Side-chain edits in a minibinder against N-(5'-phosphoribosyl)anthranilate isomerase

The starting design was a helical, 64-residue minibinder that lay across strands, loops and helices of N-(5'-phosphoribosyl)anthranilate isomerase from Alphaproteobacteria. All structures and outcomes here were computed, and none was tested at the bench.

Target sequence: MTTEVKICGINSAEAMQSTLDAGADYVGLVFFERSPRNVDLAMARTLADMARDRLQVIALVVDADDALLEAIAREVAPHLIQLHGKETPKRANDVRRQFGIPVMKAVSVAGPDDVRGALAYDGFVDRLLFDAKPRADEPGALPGGNGVAFDWEALAAVERDANDLLADCILAGGLTPENVAEAVRLTGVRAVDVSSGVESSPGVKDAERIRRFISAAKTANQTP

Starting design: MWEELFERYSVEELRRFFERQFGFLFRRHMRRRGVNPDDDEQFLEAAREFARENETQVENTLAR

The two are predicted to dock like this:
């Protein structure tokens, strides 16, 4: 049982407690003002204190300036910073070096070229998160309402075990309690991320869906 | 000072510390070196090496 689970967009003590009780490995705290999942520094500090010594806290930012990153580093002290914007390899490395906090870069994936292209970050970040998107209009999309064809096959098609950055990647994007076991089995990833797939409405976590997601992900490779 | 961590804590406490605080980074370090994770001597040697190589991150963790 080695699949790690990140629950992203935690913004209340209740959601944090549910996540802790369910056995998540990571929580994501979002610092992006337009997101329904956004937290301010005071709430983030409270949530990080709840998680201390139980799981790792990841601060998610989108093209943040140094002032915001400094405040996050000082007030929250996250285990990782997740860069979810258009941060270049150089910017990502600058953040890692300046703040002394490991950095993860989120990369959107529509096909295998996007997975291979993420190696531009090799040597500049500590981890990759692949945000797989539905493919509705691409060659290979399944007809008949297949806007739910995910690019997991693109990730599965790329040899990852010979490169540590790819081997330790986190799969994200459209995951739910209902599909995560298949995603794990198909791709062989050792870590998954979920946000909206465990919510009852945008920004409001559902404790039962969190429990189901974590259980499905962590038992995906077990024989029934 | 990270060196004192190894003088003050048991092997079991150190295993828990590095797993809790560094997770995949520490596992990657152990994997790259072919460490038998159940061998205390190999663990301690690799953990000291990890701390030396990742001094900024380790010191930040100890400072809280």
């Amino acid at each position: 049982m080695t699949t790690e689970v990140k629950i992203c967009g935690i913004n209340s003590a209740e959601a944090m407690q549910s996540t802790l009780d369910a056995g998540a490995d990571y929580v994501g705290l979002v610092f992006f003002e337009r997101s329904p999942r956004n937290v301010d520094l005071a709430m983030a500090r409270t949530l990080a204190d709840m998680a201390r010594d139980r799981l790792q806290v990841i601060a998610l930012v989108v093209d943040a300036d140094d002032a915001l990153l400094e405040a996050i580093a000082r007030e929250v002290a996250p285990h990782l910073i997740q860069l979810h914007g258009k941060e270049t390899p150089k910017r990502a490395n600058d953040v890692r070096r300046q703040f002394g906090i490991p950095v993860m870069k989120a990369v959107s994936v529509a096909g295998p070229d996007d997975v291979r292209g993420a190696l531009a970050y090799d040597g500049f970040v500590d981890r990759l998160l692949f945000d797989a998107k539905p493919r509705a209009d691409e060659p290979g999309a399944l007809p008949g309402g297949n806007g739910v064809a995910f690019d997991w096959e693109a990730l599965a098609a790329v040899e990852r075990d010979a490169n540590d950055l790819l081997a330790d990647c986190i799969l994200a994007g459209g995951l739910t309690p209902e599909n995560v076991a298949e995603a794990v089995r198909l791709t062989g990833v050792r870590a998954v991320d979920v946000s909206s797939g465990v919510e009852s409405s945008p920004g409001v976590k559902d404790a039962e869906r969190i429990r189901r997601f974590i259980s499905a992900a962590k038992t995906a490779n077990q024989t029934p | 000072m990270w060196e004192e961590l190894f003088e003050r804590y048991s092997v079991e406490e150190l295993r828990r510390f590095f797993e809790r605080q560094f997770g995949f980074l520490f596992r990657r370090h152990m994997r790259r070196r072919g460490v038998n994770p159940d061998d205390d001597e190999q663990f301690l040697e690799a953990a000291r090496e990890f701390a030396r190589e990742n001094e900024t991150q380790v010191e930040n963790t100890l400072a809280r």

The binder's third helix made most of the contacts. Its Phe24 and Leu25 rested on a target patch that included Leu80, Pro102, Asp126 and Arg127. Its Arg27 paired with target Glu4, while Arg28, Arg31 and Arg32 faced the target's Asp164 and Asp168. From the second helix, Arg20 and Gln21 hydrogen-bonded to target Asp53 and Gln56, and from the fourth, Gln57 leaned on target Pro102.

Arg31→Tyr in the binder ranked worse than the start. The arginine had formed salt bridges with target Asp164 and Asp168, and with tyrosine the binder could not be placed reliably. A neutral ring cannot replace that charge pairing, which probably outweighed any repulsion from the target's nearby Arg190.

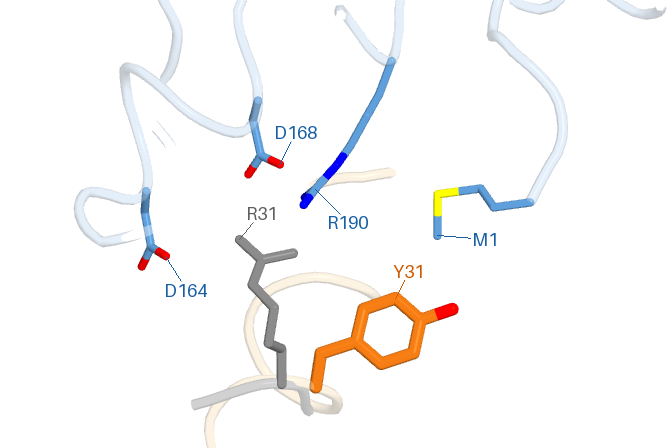
Arg31→Tyr, with the old side chain in gray, the new one in orange, and target Met1, Asp164, Asp168 and Arg190 in blue. Here and below, any dashes link polar atoms that lie close in one sampled model; the text counts only contacts that most of the models share.

Tyr9→Lys/Glu41→Arg/Thr61→Ile scored above the start and became the current lead. None of these positions touched the target consistently before or after, so the contacts did not explain the gain, and no single edit could be credited. All three were carried forward.

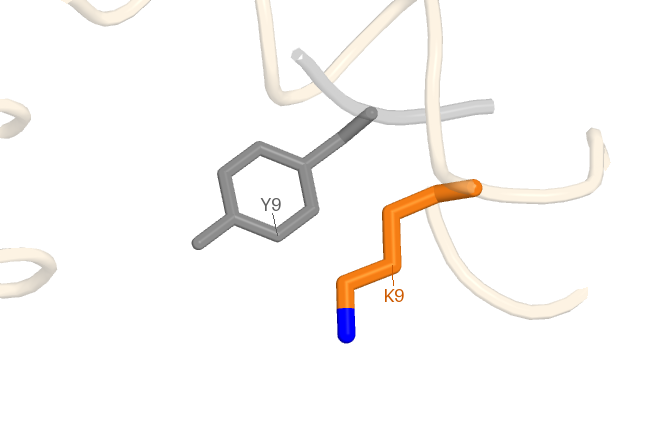
Tyr9→Lys, with no target residue near enough to be drawn.

Arg32→Asn ranked about level with the current lead and was not kept. The salt bridge to target Asp164 became a hydrogen bond, and binder Gln21 gained a backbone hydrogen bond to target Gln56. A neutral polar partner for Asp164 seemed sufficient at this position.

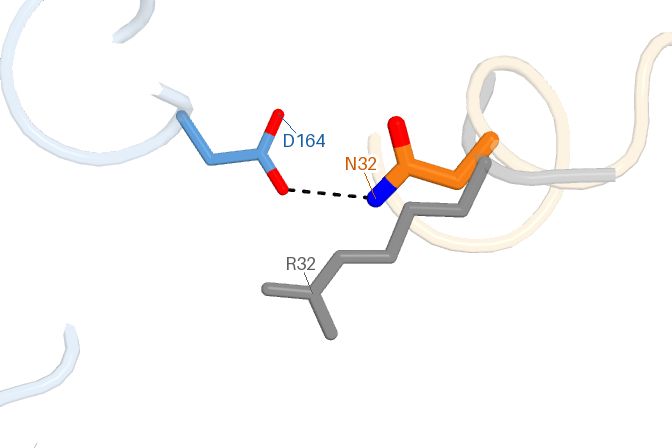
Arg32→Asn beside target Asp164.

Arg28→Asp/Arg32→Glu/Arg64→Lys was predicted to impair binding severely. Arg28 had hydrogen-bonded to the backbone of target Asp126, lain against Asp164 and paired with Asp168. Binder Arg32 had paired with target Asp164, while the terminal Arg64 had only grazed target Ala77. No dependable arrangement emerged for the variant. Pointing carboxylates at an acidic patch was the likely problem, although the edits were not separated.

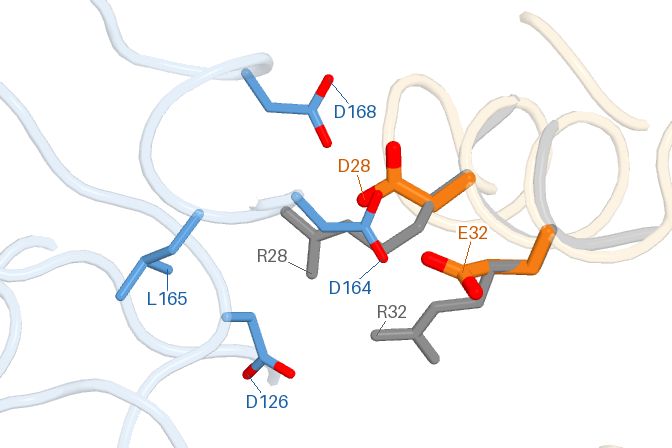
Arg28→Asp/Arg32→Glu overlaid on the earlier design's pose, with target Asp126, Asp164, Leu165 and Asp168.

Arg20→Thr/Phe24→Gln/Leu25→Asn ranked far worse than the current lead. Arg20 had hydrogen-bonded to target Asp53 and Gln56, Phe24 had covered target Leu80, Asp126 and Arg127, and Leu25 had sat against target Pro102 and Asp126. The variant's position on the target was uncertain. Polar amides are costly to bury and may have suited this patch poorly, but the loss could not be assigned to one edit.

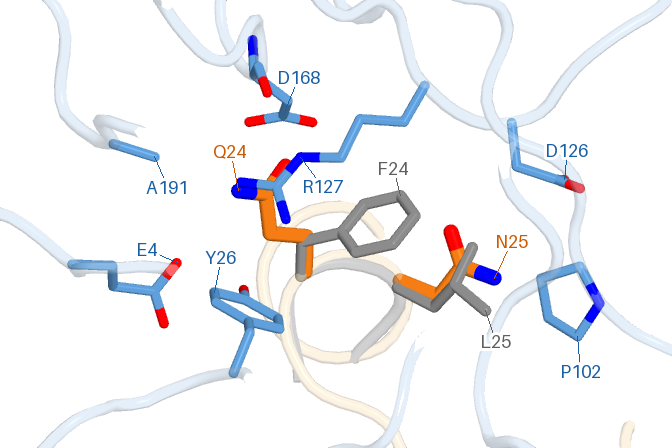
Phe24→Gln/Leu25→Asn overlaid on the earlier design's pose, among target residues including Tyr26, Pro102, Asp126 and Arg127.

Gln21→His left predicted binding essentially unchanged, and the current lead stood. Glutamine's hydrogen bond to target Asp53 gave way to light contact with Asp53, Gln56 and His79. Binder Arg20 settled against target Asp53, while Leu25 lost its packing with target Asp126. The hydrogen bond appeared replaceable, perhaps because these small shifts offset one another.

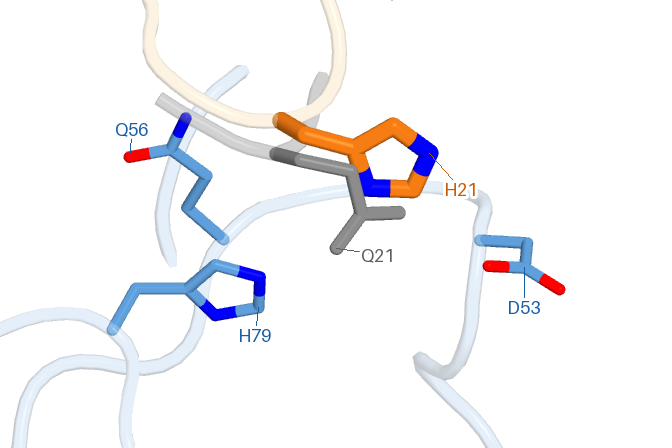
Gln21→His with target Asp53, Gln56 and His79.

Gly23→Asn scored below the current lead. The glycine, in the loop between the second and third helices, had only brushed target Gln56. Asparagine hydrogen-bonded to target Glu4 and Tyr26 and pressed against Tyr26 and Gln56, so the richer contacts did not account for the result. The turn may have needed a backbone shape that glycine adopts more easily.

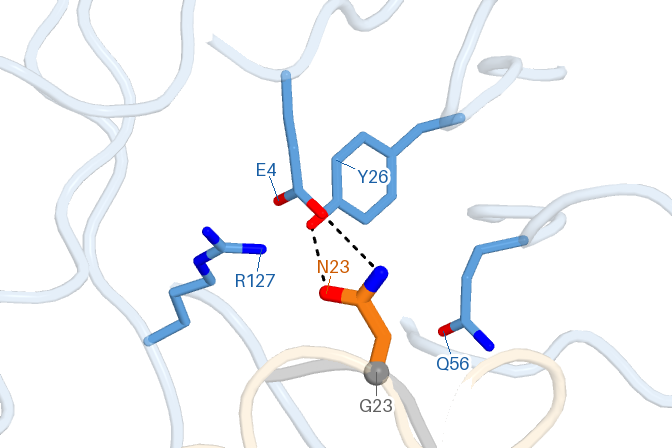
Gly23→Asn with target Glu4, Tyr26, Gln56 and Arg127.

With Arg20→Glu, the binder was predicted to bind more weakly. Its backbone hydrogen bond to target Gln56 survived, but the side-chain bond to the backbone of target Asp53 disappeared. Glutamate cannot donate that bond and was probably also repelled by the aspartate. A new hydrogen bond from binder Gln57 to the backbone of target Gly100 evidently did not compensate.

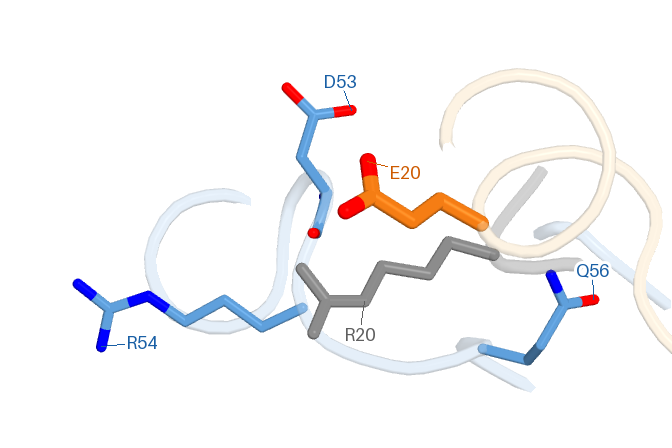
Arg20→Glu near target Asp53, Arg54 and Gln56.

Arg28→Ala scored far below the current lead. Alanine removed the side chain that had reached target Asp126, Asp164 and Asp168, and the complex could no longer be modelled with confidence. Since this lone edit introduced no negative charge, it suggested that arginine's combination of reach, hydrogen bonding and positive charge was itself important.

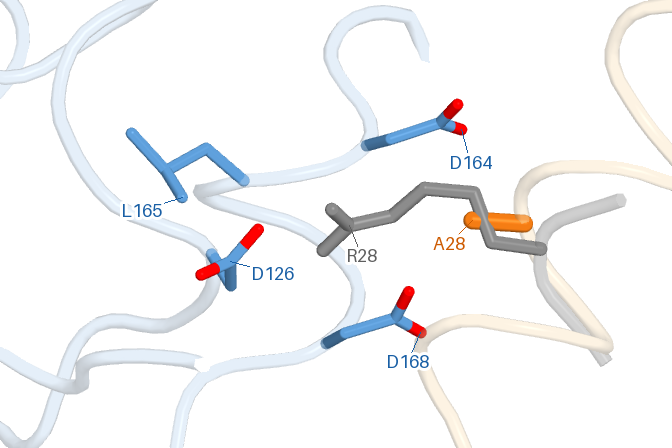
Arg28→Ala with target Asp126, Asp164, Leu165 and Asp168.

Phe22→Leu made little difference to the ranking and was not adopted. Both residues, at the end of the second helix, merely skimmed target Gln56. Binder Gln21 traded its hydrogen bond to target Asp53 for packing there and bonds to Gln56 and His79. Binder Glu19 moved clear of target Glu4, and Leu25 lost its packing with target Asp126. The aromatic ring seemed dispensable.

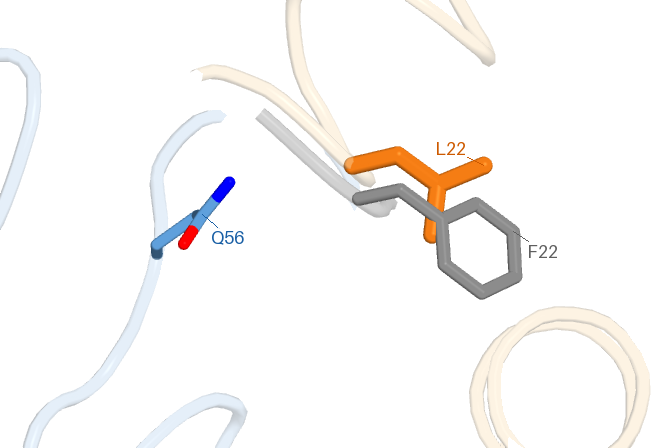
Phe22→Leu beside target Gln56.

Phe24→Trp scored on a par with the current lead, which stayed in place. The larger ring kept contact with target Leu80, Asp126 and Arg127 and also reached Tyr26. Neighbouring contacts shuffled: a backbone hydrogen bond to target Gln56 passed from binder Arg20 to Phe22, and Leu25 eased off target Asp126. Extra bulk brought no apparent net benefit.

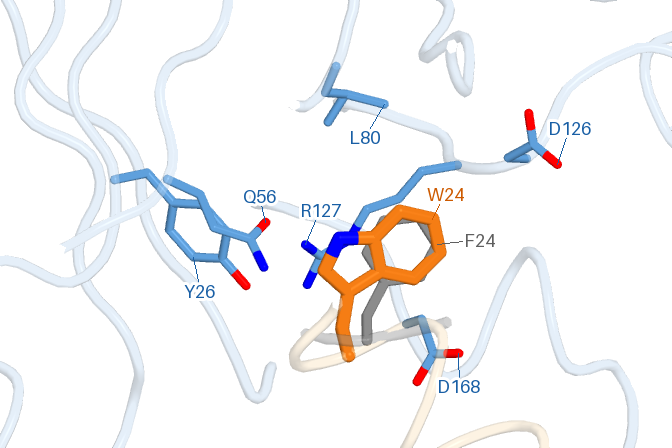
Phe24→Trp among target Tyr26, Gln56, Leu80, Asp126, Arg127 and Asp168.

Arg20→Asp was predicted to impair binding. As with glutamate, the backbone bond to target Gln56 remained and the bond to target Asp53 was lost. The same result from acids of different lengths pointed to their shared chemistry as the cause.

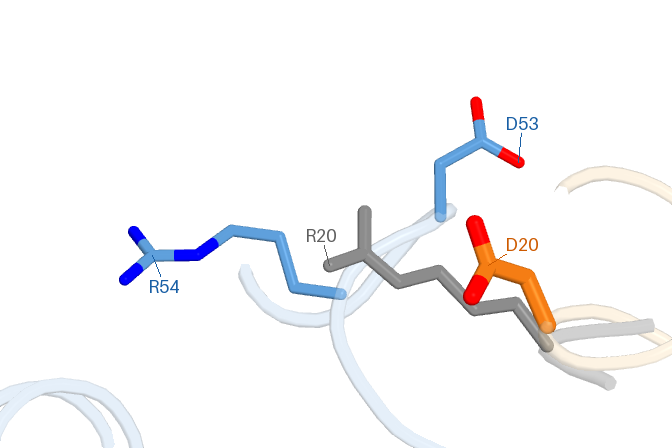
Arg20→Asp near target Asp53 and Arg54.

Arg20→His/Arg27→Trp/Arg28→Glu ranked much worse than the current lead. Arg27 had formed a salt bridge with target Glu4 while lying close to Arg127, and the other two arginines had held the target's Asp53 loop and acidic patch. No trustworthy binding mode remained. Losing Arg28 could have been enough, judging from the alanine variant, so the cost of the other edits stayed unknown.

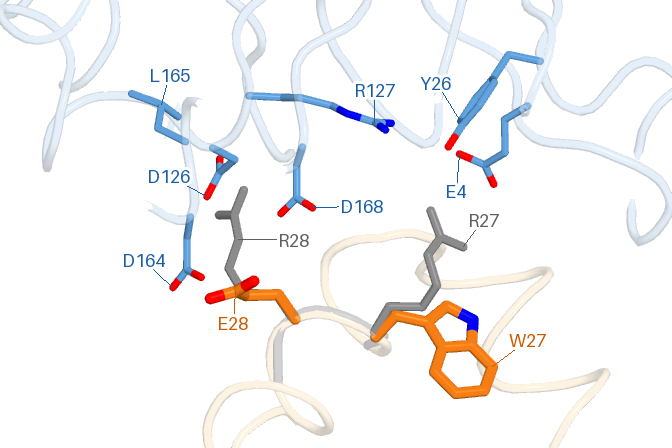
Arg27→Trp/Arg28→Glu overlaid on the earlier design's pose, with target residues including Glu4, Arg127, Asp164 and Asp168.

Gln21→Tyr/Phe22→His/Arg32→Met was predicted to bind far more weakly. The original residues had supplied a hydrogen bond to target Asp53, a faint touch on Gln56 and a salt bridge to Asp164, and the variant's placement was too uncertain to read new contacts. Each position had tolerated a different edit alone, so these particular side chains, or their combination, were presumably responsible.

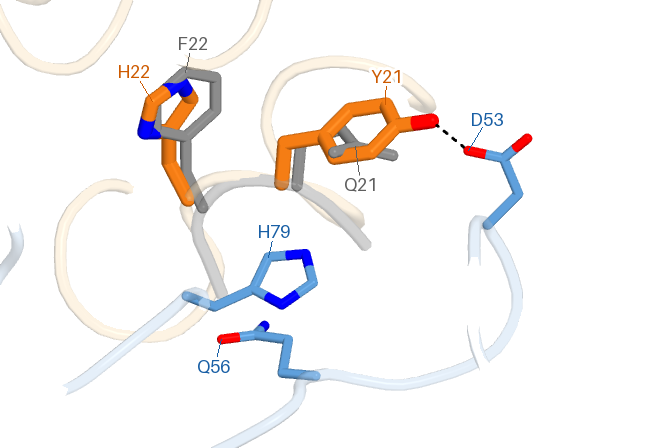
Gln21→Tyr/Phe22→His with target Asp53, Gln56 and His79.

Phe26→Met was predicted to improve binding and was carried into the current lead. Neither side chain at this third-helix position made lasting contact with the target, although binder Gln21 gained a hydrogen bond to target His79. Flexible methionine may have let the binder's helices settle differently, but the contacts offered no direct explanation.

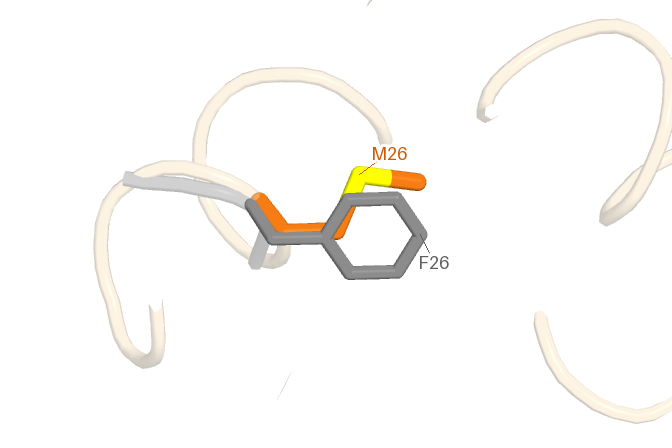
Phe26→Met, with no target residue within drawing distance.

Arg64→Asn ranked worse than the current lead, which now carried Met26. The terminal arginine had been close to the target's Arg52, and asparagine made only glancing contact with that residue. Removing a like-charge pair would ordinarily be expected to help, so the contacts left this result unexplained.

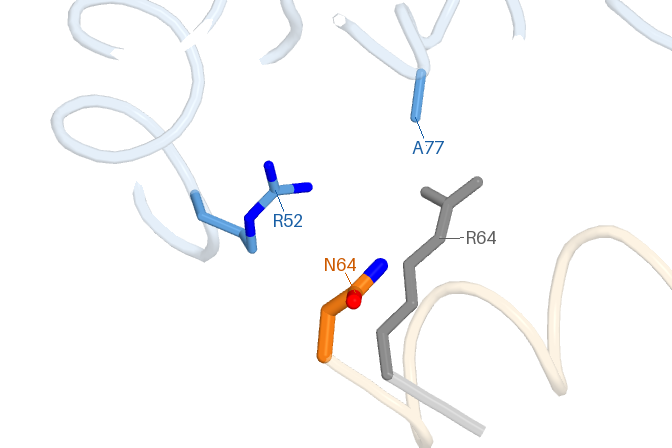
Arg64→Asn near target Arg52 and Ala77.

Arg32→Asn, this time alongside Met26, again scored about the same as the current lead and was not retained. A hydrogen bond to target Asp164 replaced both the packing and the salt bridge there. This supported the inference that position 32 did not need a charge.

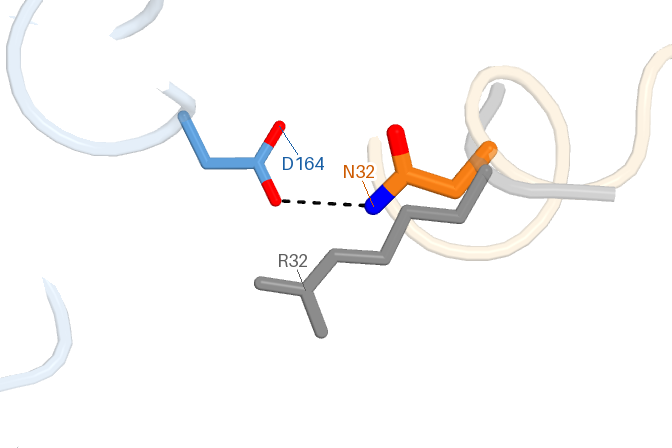
Arg32→Asn with target Asp164.

Phe24→Ala was predicted to bind more tightly, and the variant became the current lead. The ring had rested on target Leu80, Asp126, Arg127 and Asp168, whereas alanine only just reached Glu4, Tyr26, Arg127 and Asp168. Elsewhere, binder Leu25 gained packing against target Arg127, Thr56 met target Gly100, and Gln57 hydrogen-bonded to the backbone of target Pro78. Binder Arg27 also no longer sat close to target Arg127. The site had accommodated large rings, but a small side chain may have let the third and fourth helices seat more favorably.

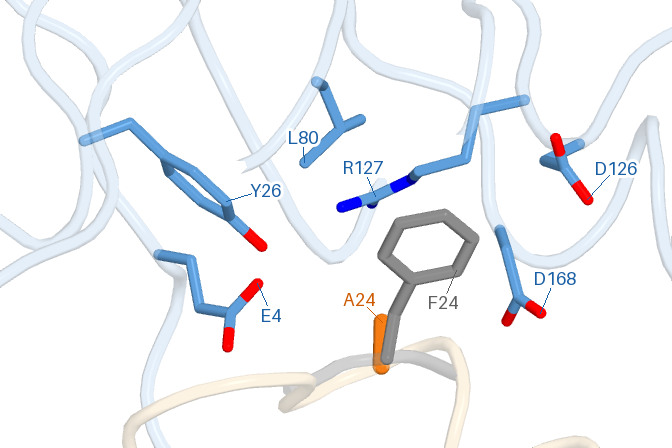
Phe24→Ala among target Glu4, Tyr26, Leu80, Asp126, Arg127 and Asp168.

The best design overall therefore carried Tyr9→Lys/Phe24→Ala/Phe26→Met/Glu41→Arg/Thr61→Ile. It ranked far better than the start, and its interface was predicted with confidence.

Final design: MWEELFERKSVEELRRFFERQFGALMRRHMRRRGVNPDDDRQFLEAAREFARENETQVENILAR

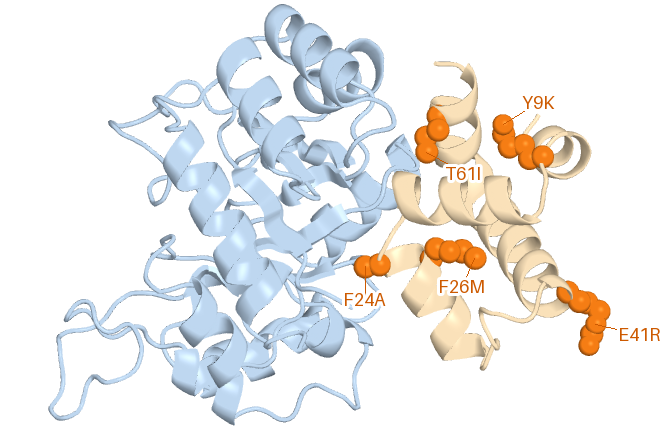
The whole final complex, with the target in pale blue, the binder in pale orange and the side chains that differ from the start as orange spheres.

Against this target, the predictions favored a helix presenting arginines to Asp164 and Asp168. Binder Arg28 mattered most among the single edits, followed by Arg31, while position 32 accepted arginine or asparagine. Binder Arg27 at target Glu4 and the nonpolar Leu25 at target Pro102, Asp126 and Arg127 also belonged to the best interface, though neither was edited alone. Alanine was preferred to an aromatic ring at binder position 24, with Thr56 and Gln57 then meeting the target loops around Gly100 and Pro78.

Elsewhere in the binder, the predictions favored arginine over an acid at 20, glutamine or histidine at 21, phenylalanine or leucine at 22 and glycine at 23. They also favored Met26, Arg64 and the Lys9, Arg41 and Ile61 combination, for reasons the contacts did not reveal. They argued against removing Arg28 or Arg31, facing the target's aspartates with acidic side chains, and assuming that a larger side chain with more contacts would make a better design.